Mutating a minibinder against glycine cleavage system H protein

The target is a bacterial glycine cleavage system H protein, from a family of lipoyl carriers that serve in glycine breakdown.

Target sequence: MGEITFVRSCVLAPGLFYKIEEHLWLRPEADGSITLGYTDVAQTTAGRILVVSFRPVGARYKKGKTIAIVESGKWLGPLRAPMDGTLVAANEILLADAGLVNRSPYKKGWIVRFKPDELDLTGFVSVEDAAQEYENFMERRNLDDCIHCEGYEFPDD

Starting minibinder, 63 residues: MKYYYEVKYKKKGEEAYKLLKAFLEKEAKEAKEYFYQSIPEIEDGEDVENIYLERKETPEELR

Structure prediction before any mutation:
């Protein structure tokens, strides 16, 4: 695993691709699936996550279709399929503890696992470009820092 | 009223979200229902990039 990147004390985890406009991170998996979740900046700006709900696992979704819904006290929005594929896993722990999205955005707070028909990273960028985009976003929002979870947790490997 | 709600959407290729509908603080349930009802229509419109519901603070001078 590479080094952690900071944007004004907010964290971007190594080994991920990012779509900043949607606050989405993407981790390619060895079996050809991808894991999707929200960034440290997203969990900070959304506030405490109260509910995560999922569309049926095992079903196929075209790019742009809703595959999960995430709700906080001040935000309600969809996680949309980033490409055509199949929803292969949902992090059902979030049904009982949605706050893991805030406390562990890059490890325990993953949202869904998706098997693309064909991996297409169009619209996703590396951590270096994501850091620059988030610097710009945070400046526009006058956001100086993130609400830190109980230490950032990353996958062991 | 300290807060109000907006349901907003964004078209592909555009930088700005547009307001679909605003709701009073006491209409939180109606705002959520509107958001959920909008998802199929937005998903079927192939030029939509995203939609969300946001609670916003009313400017202090208008409270």
């Amino acid at each position: 695993m590479g080094e952690i990147t900071f944007v004004r004390s907010c964290v971007l985890a190594p080994g991920l691709f990012y779509k900043i406009e949607e606050h989405l991170w993407l981790r390619p998996e060895a079996d050809g699936s991808i894991t999707l979740g929200y960034t440290d900046v997203a969990q900070t700006t959304a506030g405490r996550i109260l509910v995560v709900s999922f569309r049926p696992v095992g079903a196929r979704y075209k790019k742009g279709k809703t595959i999960a819904i995430v709700e906080s006290g001040k935000w309600l929005g969809p996680l949309r399929a980033p490409m055509d594929g199949t929803l292969v896993a949902a992090n059902e722990i979030l049904l009982a503890d949605a706050g893991l999205v805030n406390r562990s955005p890059y490890k325990k707070g993953w949202i869904v696992r998706f098997k693309p028909d064909e991996l297409d990273l169009t619209g996703f960028v590396s951590v270096e470009d994501a850091a620059q985009e988030y610097e710009n976003f945070m400046e526009r929002r006058n956001l100086d820092d993130c609400i830190h979870c109980e230490g950032y947790e990353f996958p062991d490997d | 009223m300290k807060y109000y709600y907006e349901v907003k959407y964004k078209k592909k290729g555009e930088e700005a979200y547009k307001l679909l509908k605003a709701f009073l603080e006491k209409e939180a349930k109606e705002a959520k229902e509107y958001f959920y009802q909008s998802i199929p229509e937005i998903e079927d419109g192939e030029d939509v990039e995203n939609i969300y519901l946001e609670r916003k603070e009313t400017p202090e001078e208008l409270r």

The site centers on target strands carrying Ile69, Trp75, Leu76, Gly77 and Pro78, with polar residues such as Arg55, Lys65, Thr66, Glu71, Lys74 and Arg80 nearby. The binder meets it mainly with its first helix and third strand. Nobody has made or assayed these binders; their structures and binding effects are all computed. Each design is compared with the template, the best design so far, which is initially the starting sequence.

Design 1. Q: What does K10Y, in the binder's first strand, do? A: It is predicted to diminish binding. Binder Lys10 forms a salt bridge with target Glu21, whereas tyrosine finds no lasting partner. Binder Lys32 and Phe35 also lose packing against target Leu76 and Ile69, respectively. A new salt bridge from binder Glu43 to target Lys65 apparently does not compensate.

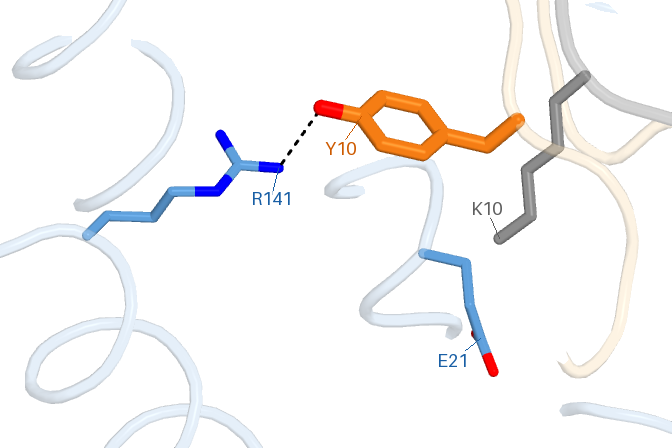
K10Y is shown with the old side chain in gray, the new one in orange, and target Glu21 and Arg141 in blue. Throughout, dashed lines are the polar contacts of just the one model drawn; only those that persist from model to model count as bonds in the text.

Design 2. Q: How does K32E, a charge reversal in the helix, fare? A: Predicted binding is much weaker. Binder Lys32 pairs with target Glu71 and rests against target Leu76. Glutamate loses both contacts and puts a negative charge beside Glu71, probably turning attraction into repulsion.

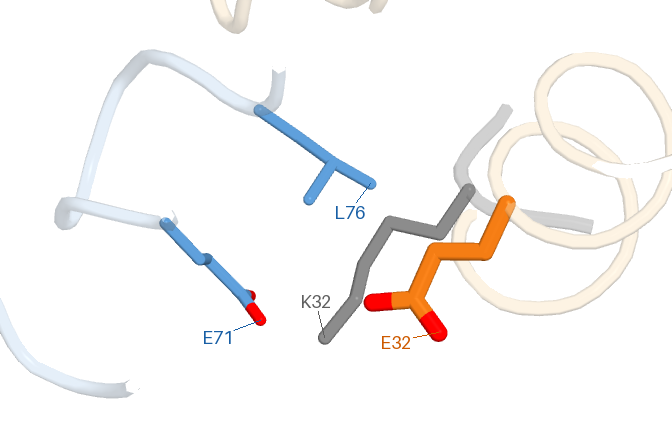
K32E is shown with target Glu71 and Leu76.

Design 3. Q: What follows from Y52W in the third strand? A: The design scores below the template. Either aromatic side chain lies against target Trp75, so the larger ring gains no new partner. Binder Lys32 loses its packing on target Leu76, which may contribute, but the contacts at position 52 do not explain the decline.

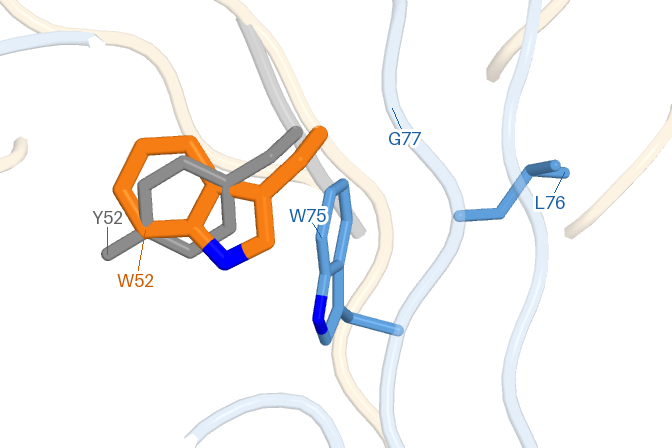
Y52W appears with target Trp75, Leu76 and Gly77.

Design 4. Q: Does I51E, in the same strand, help or hurt? A: It is expected to hurt greatly. Binder Ile51 sits against target Pro78 in the template, and the mutant cannot be placed reliably on the target. A likely reason is that proline's nonpolar ring offers a carboxylate nothing in return for displaced water.

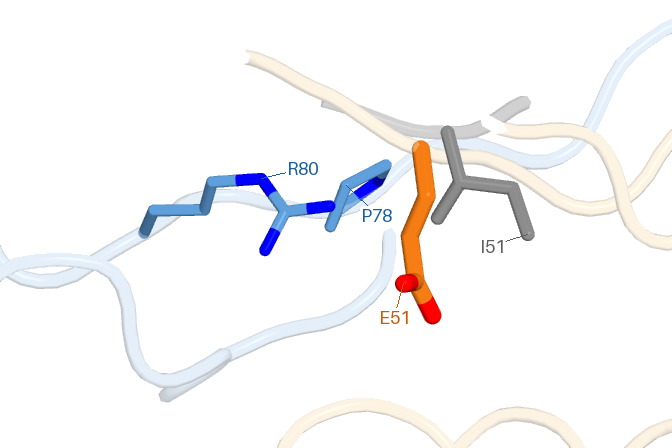
I51E is drawn with target Pro78 and Arg80.

Design 5. Q: What is the effect of I39S in the helix? A: Predicted binding is weaker. Binder Ile39 only grazes target Thr66 and Ile69, and serine makes no persistent contact. Packing is also lost between binder Phe35 and target Pro78, and between binder Glu43 and target Lys65. Isoleucine may therefore help to position its neighbors.

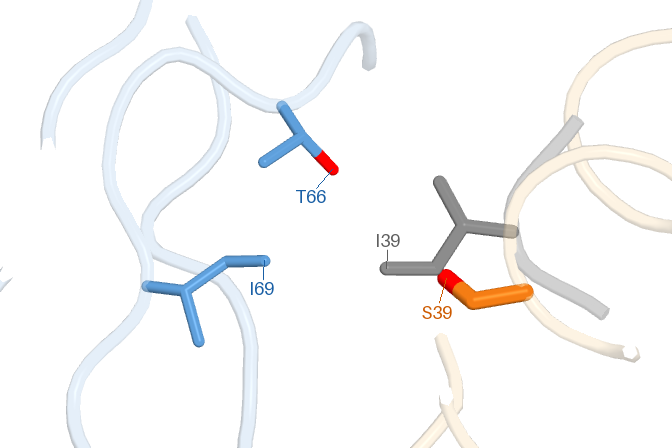
I39S is shown with target Thr66 and Ile69.

Design 6. Q: How does L20R+N50D, in the second and third strands, compare? A: It scores above the template. Binder Asn50 only brushes target Glu22, Pro78 and Arg80, while Asp50 packs against Arg80 and forms a salt bridge with it. Binder Glu49 also no longer sits close to the like charge of target Glu22. Position 20 has no regular target contact before or after, so N50D is the likelier cause, though neither mutation is tried alone. Both carry forward in the new template.

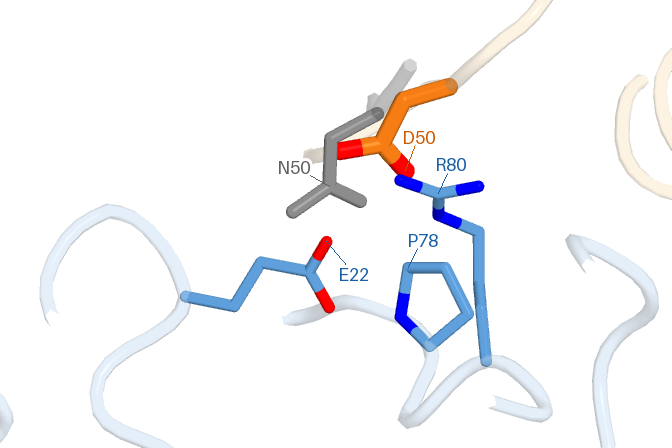
N50D appears with target Glu22, Pro78 and Arg80.

Design 7. Q: What comes of I39V+L53R, in the helix and third strand? A: The pair is predicted to diminish binding sharply. In the template, binder Leu53 meets target Leu76 through both a backbone hydrogen bond and side-chain packing, while binder Ile39 skims target Thr66. The mutant has no dependable bound arrangement. Arginine may suit this nonpolar contact poorly, but valine's share cannot be separated.

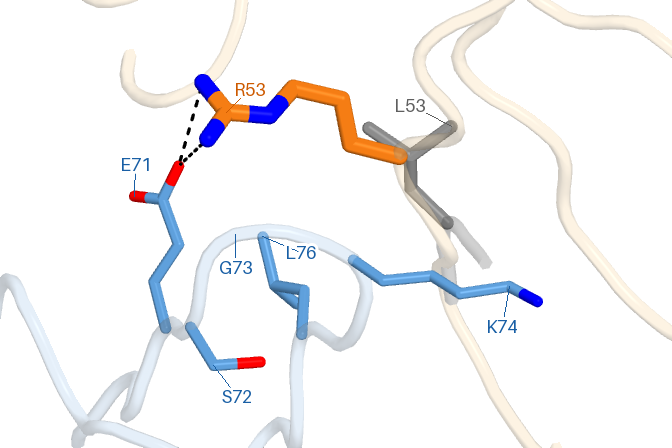
L53R is drawn with target Glu71, Ser72, Gly73, Lys74 and Leu76.

Design 8. Q: Where does D50G+L53I, both in the third strand, rank? A: It scores far below the template, and its placement on the target is uncertain. Glycine removes the carboxylate that pairs with target Arg80 and may loosen the strand. Isoleucine branches closer to the backbone than leucine and may fit target Leu76 differently. Either change, or both, could be responsible.

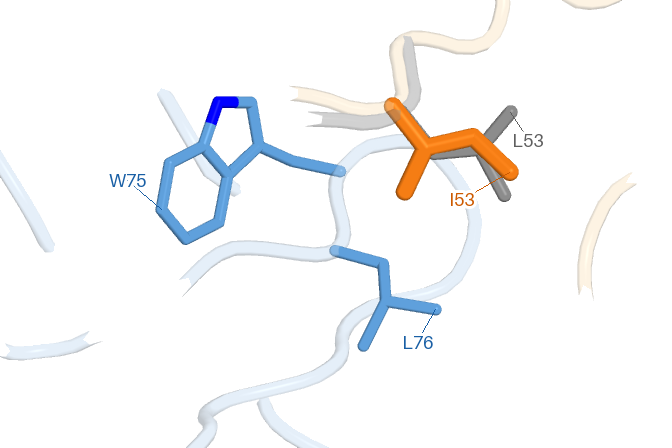
L53I, laid onto the earlier design's pose, is shown with target Trp75 and Leu76.

Design 9. Q: What happens with F35H in the helix? A: Predicted binding is much weaker. Binder Phe35 covers target Ile69, Leu76, Gly77 and Pro78, whereas the histidine design yields no trustworthy pose. Histidine is aromatic too, but its smaller, more polar ring probably matches this hydrophobic patch poorly.

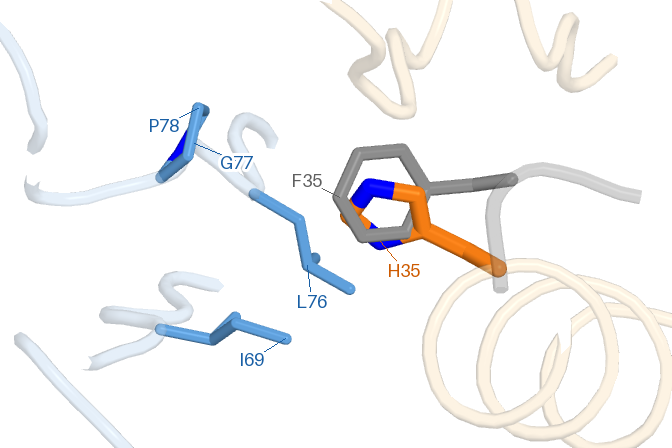
F35H appears with target Ile69, Leu76, Gly77 and Pro78.

Design 10. Q: How does Y36I, at the next helix position, fare? A: It is expected to hurt substantially. Binder Tyr36 lies against target Ile69 and Leu76. Isoleucine scarcely reaches Ile69, and the binder shifts. Hydrophobicity alone seems insufficient here, and the ring's reach or flat shape may matter.

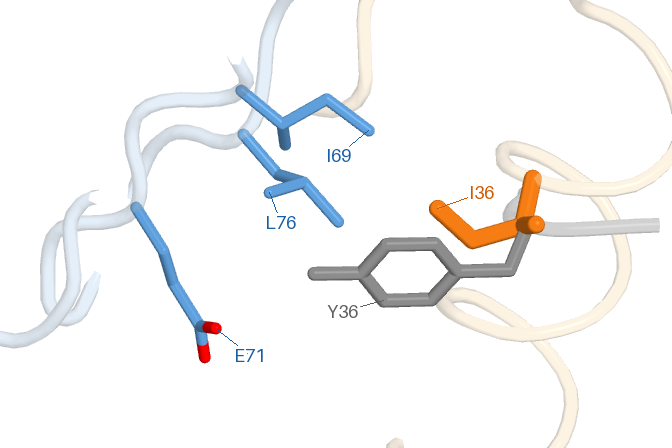
Y36I is shown with target Ile69, Glu71 and Leu76.

Design 11. Q: What does E54V do in the third strand? A: The design scores far below the template. Binder Glu54 has only a glancing contact with target Lys74, yet with valine no reliable pose emerges. Losing a negative charge near lysine might matter, but so light a contact does not explain so large an effect.

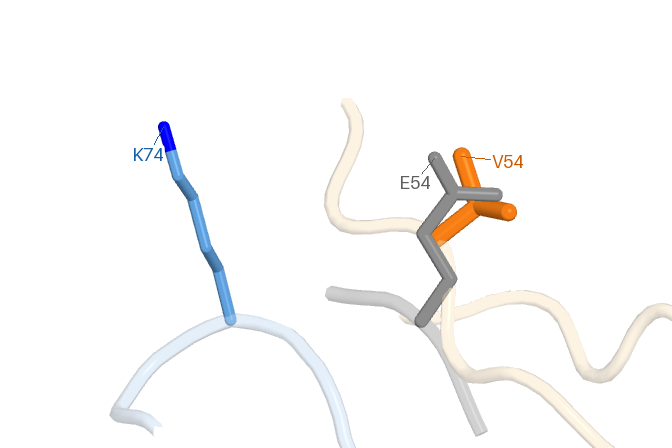
E54V, laid onto the earlier design's pose, appears with target Lys74.

Design 12. Q: What is predicted for F35S in the helix? A: Binding is predicted to diminish greatly. Serine lacks the ring that spans target Ile69, Leu76, Gly77 and Pro78, and the binder's position becomes uncertain. Together with the histidine result, this suggests a need for a large nonpolar side chain.

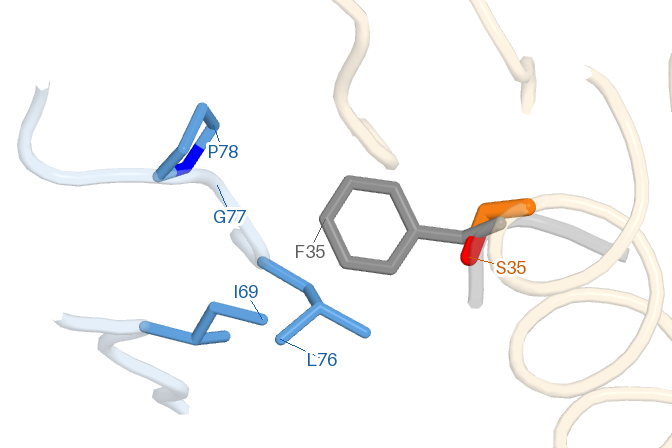
F35S, laid onto the earlier design's pose, is drawn with target Ile69, Leu76, Gly77 and Pro78.

Design 13. Q: How does R55Q, in the binder's third strand, compare? A: It scores below the template. Like binder Arg55, glutamine packs against target Lys74 and shares a backbone hydrogen bond with it. The mutation removes a positive charge and shortens the side chain, but the unchanged contacts leave the decline unexplained.

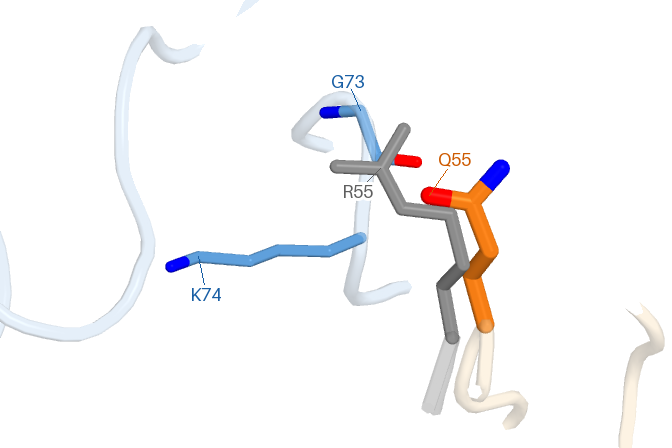
R55Q is shown with target Gly73 and Lys74.

Design 14. Q: Does E49K, early in the third strand, help or hurt? A: It is expected to hurt considerably. Binder Glu49 holds target Arg80 through a backbone hydrogen bond and a salt bridge, and lysine keeps only the hydrogen bond. The salt bridge from binder Glu43 to target Arg55 also disappears. The region around Arg80 appears to favor negative charge on the binder.

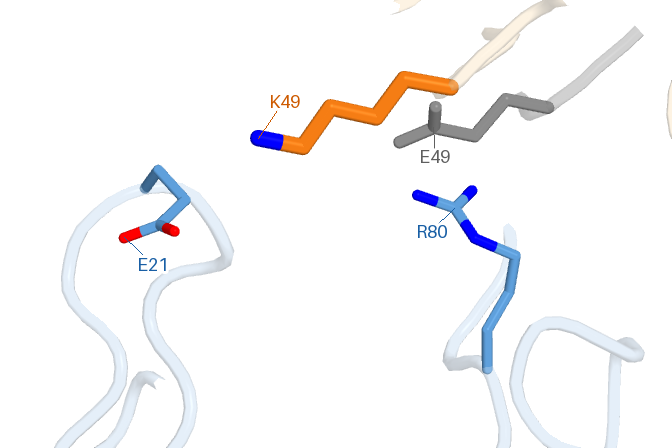
E49K appears with target Glu21 and Arg80.

Design 15. Q: What follows from I39A in the helix? A: Predicted binding is far weaker. Alanine gives up isoleucine's light touch on target Thr66, and binder Phe35 loses its packing on target Pro78, as it does with I39S. This again suggests a supporting role for isoleucine's bulk. The contacts do not explain the larger drop with alanine, and the two mutations are made on different templates.

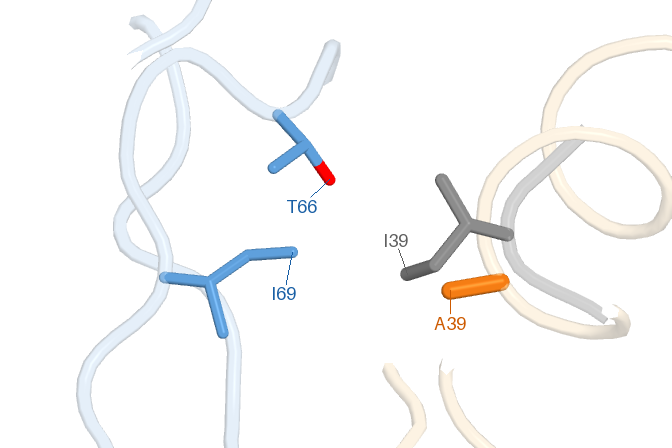
I39A is drawn with target Thr66 and Ile69.

Design 16. Q: Where does E43Y+E49Q, in the helix and third strand, rank? A: It scores far below the template. Binder Glu43 forms a salt bridge with target Arg55 and hydrogen bonds with target Lys65 and Thr66. In a different pose, Tyr43 hydrogen bonds with target Ser53 and Arg55 and packs against Arg55, Thr66 and Ile69. Binder Gln49 loses both bonds to target Arg80 and makes only faint contacts. Removing the charge pairs plausibly outweighs the new packing, though neither mutation is isolated.

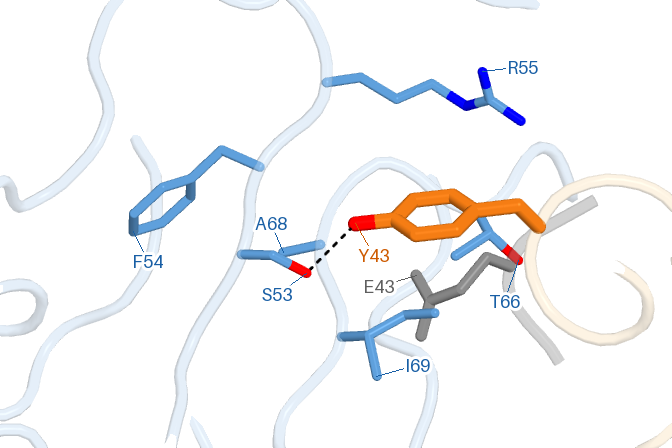
E43Y, with the old binder laid onto the new pose, is shown with target Ser53, Phe54, Arg55, Thr66, Ala68 and Ile69.

Design 17. Q: What is the effect of E43D in the helix? A: It is predicted to boost binding greatly. Binder Asp43 keeps the salt bridge to target Arg55, the backbone hydrogen bond to target Lys65, and the hydrogen bonds to target Thr66, losing only the packing on Lys65. The shorter side chain may hold these partners with less loss of flexibility, although the contacts alone do not explain the gain. This design becomes the template.

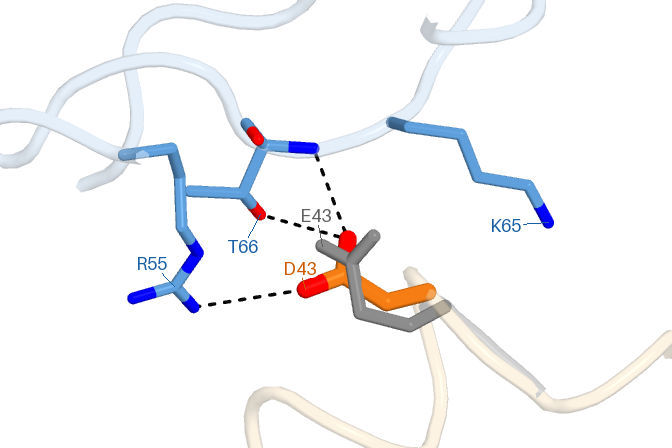
E43D appears with target Arg55, Lys65 and Thr66.

Design 18. Q: How does R55N, in the binder's third strand, fare? A: Predicted binding is much weaker. Asparagine retains arginine's backbone hydrogen bond and packing with target Lys74, and adds a hydrogen bond to the backbone of target Gly73. These contacts do not account for the loss. Since glutamine also scores below arginine, length or positive charge may matter.

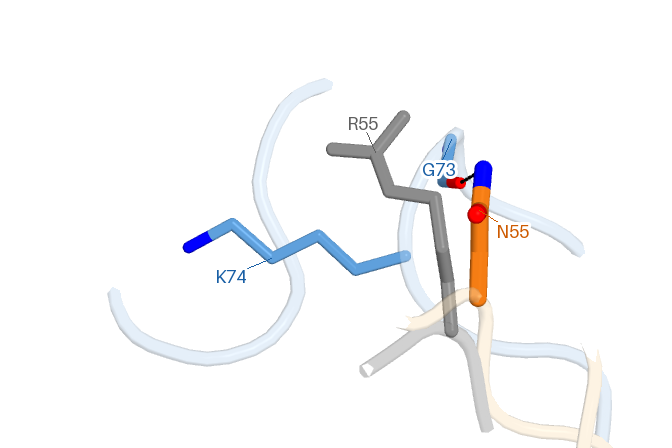
R55N is drawn with target Gly73 and Lys74.

The best overall is design 17, which carries L20R+E43D+N50D. It scores far above the starting binder, and its interface is predicted with confidence.

Final sequence: MKYYYEVKYKKKGEEAYKLRKAFLEKEAKEAKEYFYQSIPEIDDGEDVEDIYLERKETPEELR

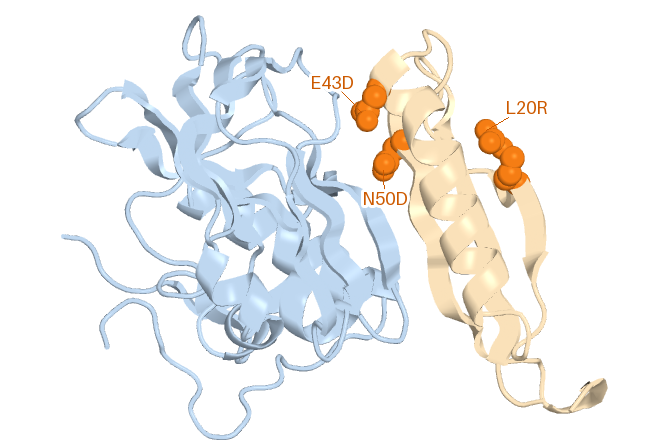
The final complex shows the target in pale blue and the binder in pale orange, with side chains that differ from the start as orange spheres.

The predictions favor a binder that covers the target's nonpolar patch at Ile69, Leu76, Gly77 and Pro78 with aromatic rings, here Phe35 and Tyr36, apparently supported by a bulky Ile39. Alongside, the binder's third strand pairs with the target backbone, Leu53 with target Leu76 and Arg55 with target Lys74, while Tyr52 rests against target Trp75. Among the side chains tried in that strand, isoleucine is preferred at 51, tyrosine at 52, glutamate at 54 and arginine at 55.

Around this core, the predictions favor complementary charges: binder Lys32 for target Glu71, binder Glu49 and Asp50 for target Arg80, and an acid at binder position 43 for target Arg55 and Thr66, with aspartate well ahead of glutamate. They also prefer lysine to tyrosine at binder position 10. They disfavor reversing the binder's charge at 32 or 49, placing smaller or more polar side chains at 35 or 39, trading the ring at 36 for isoleucine, and putting an acid at 51. An added contact need not mean stronger predicted binding, and a residue that hardly meets the target may still be worth keeping.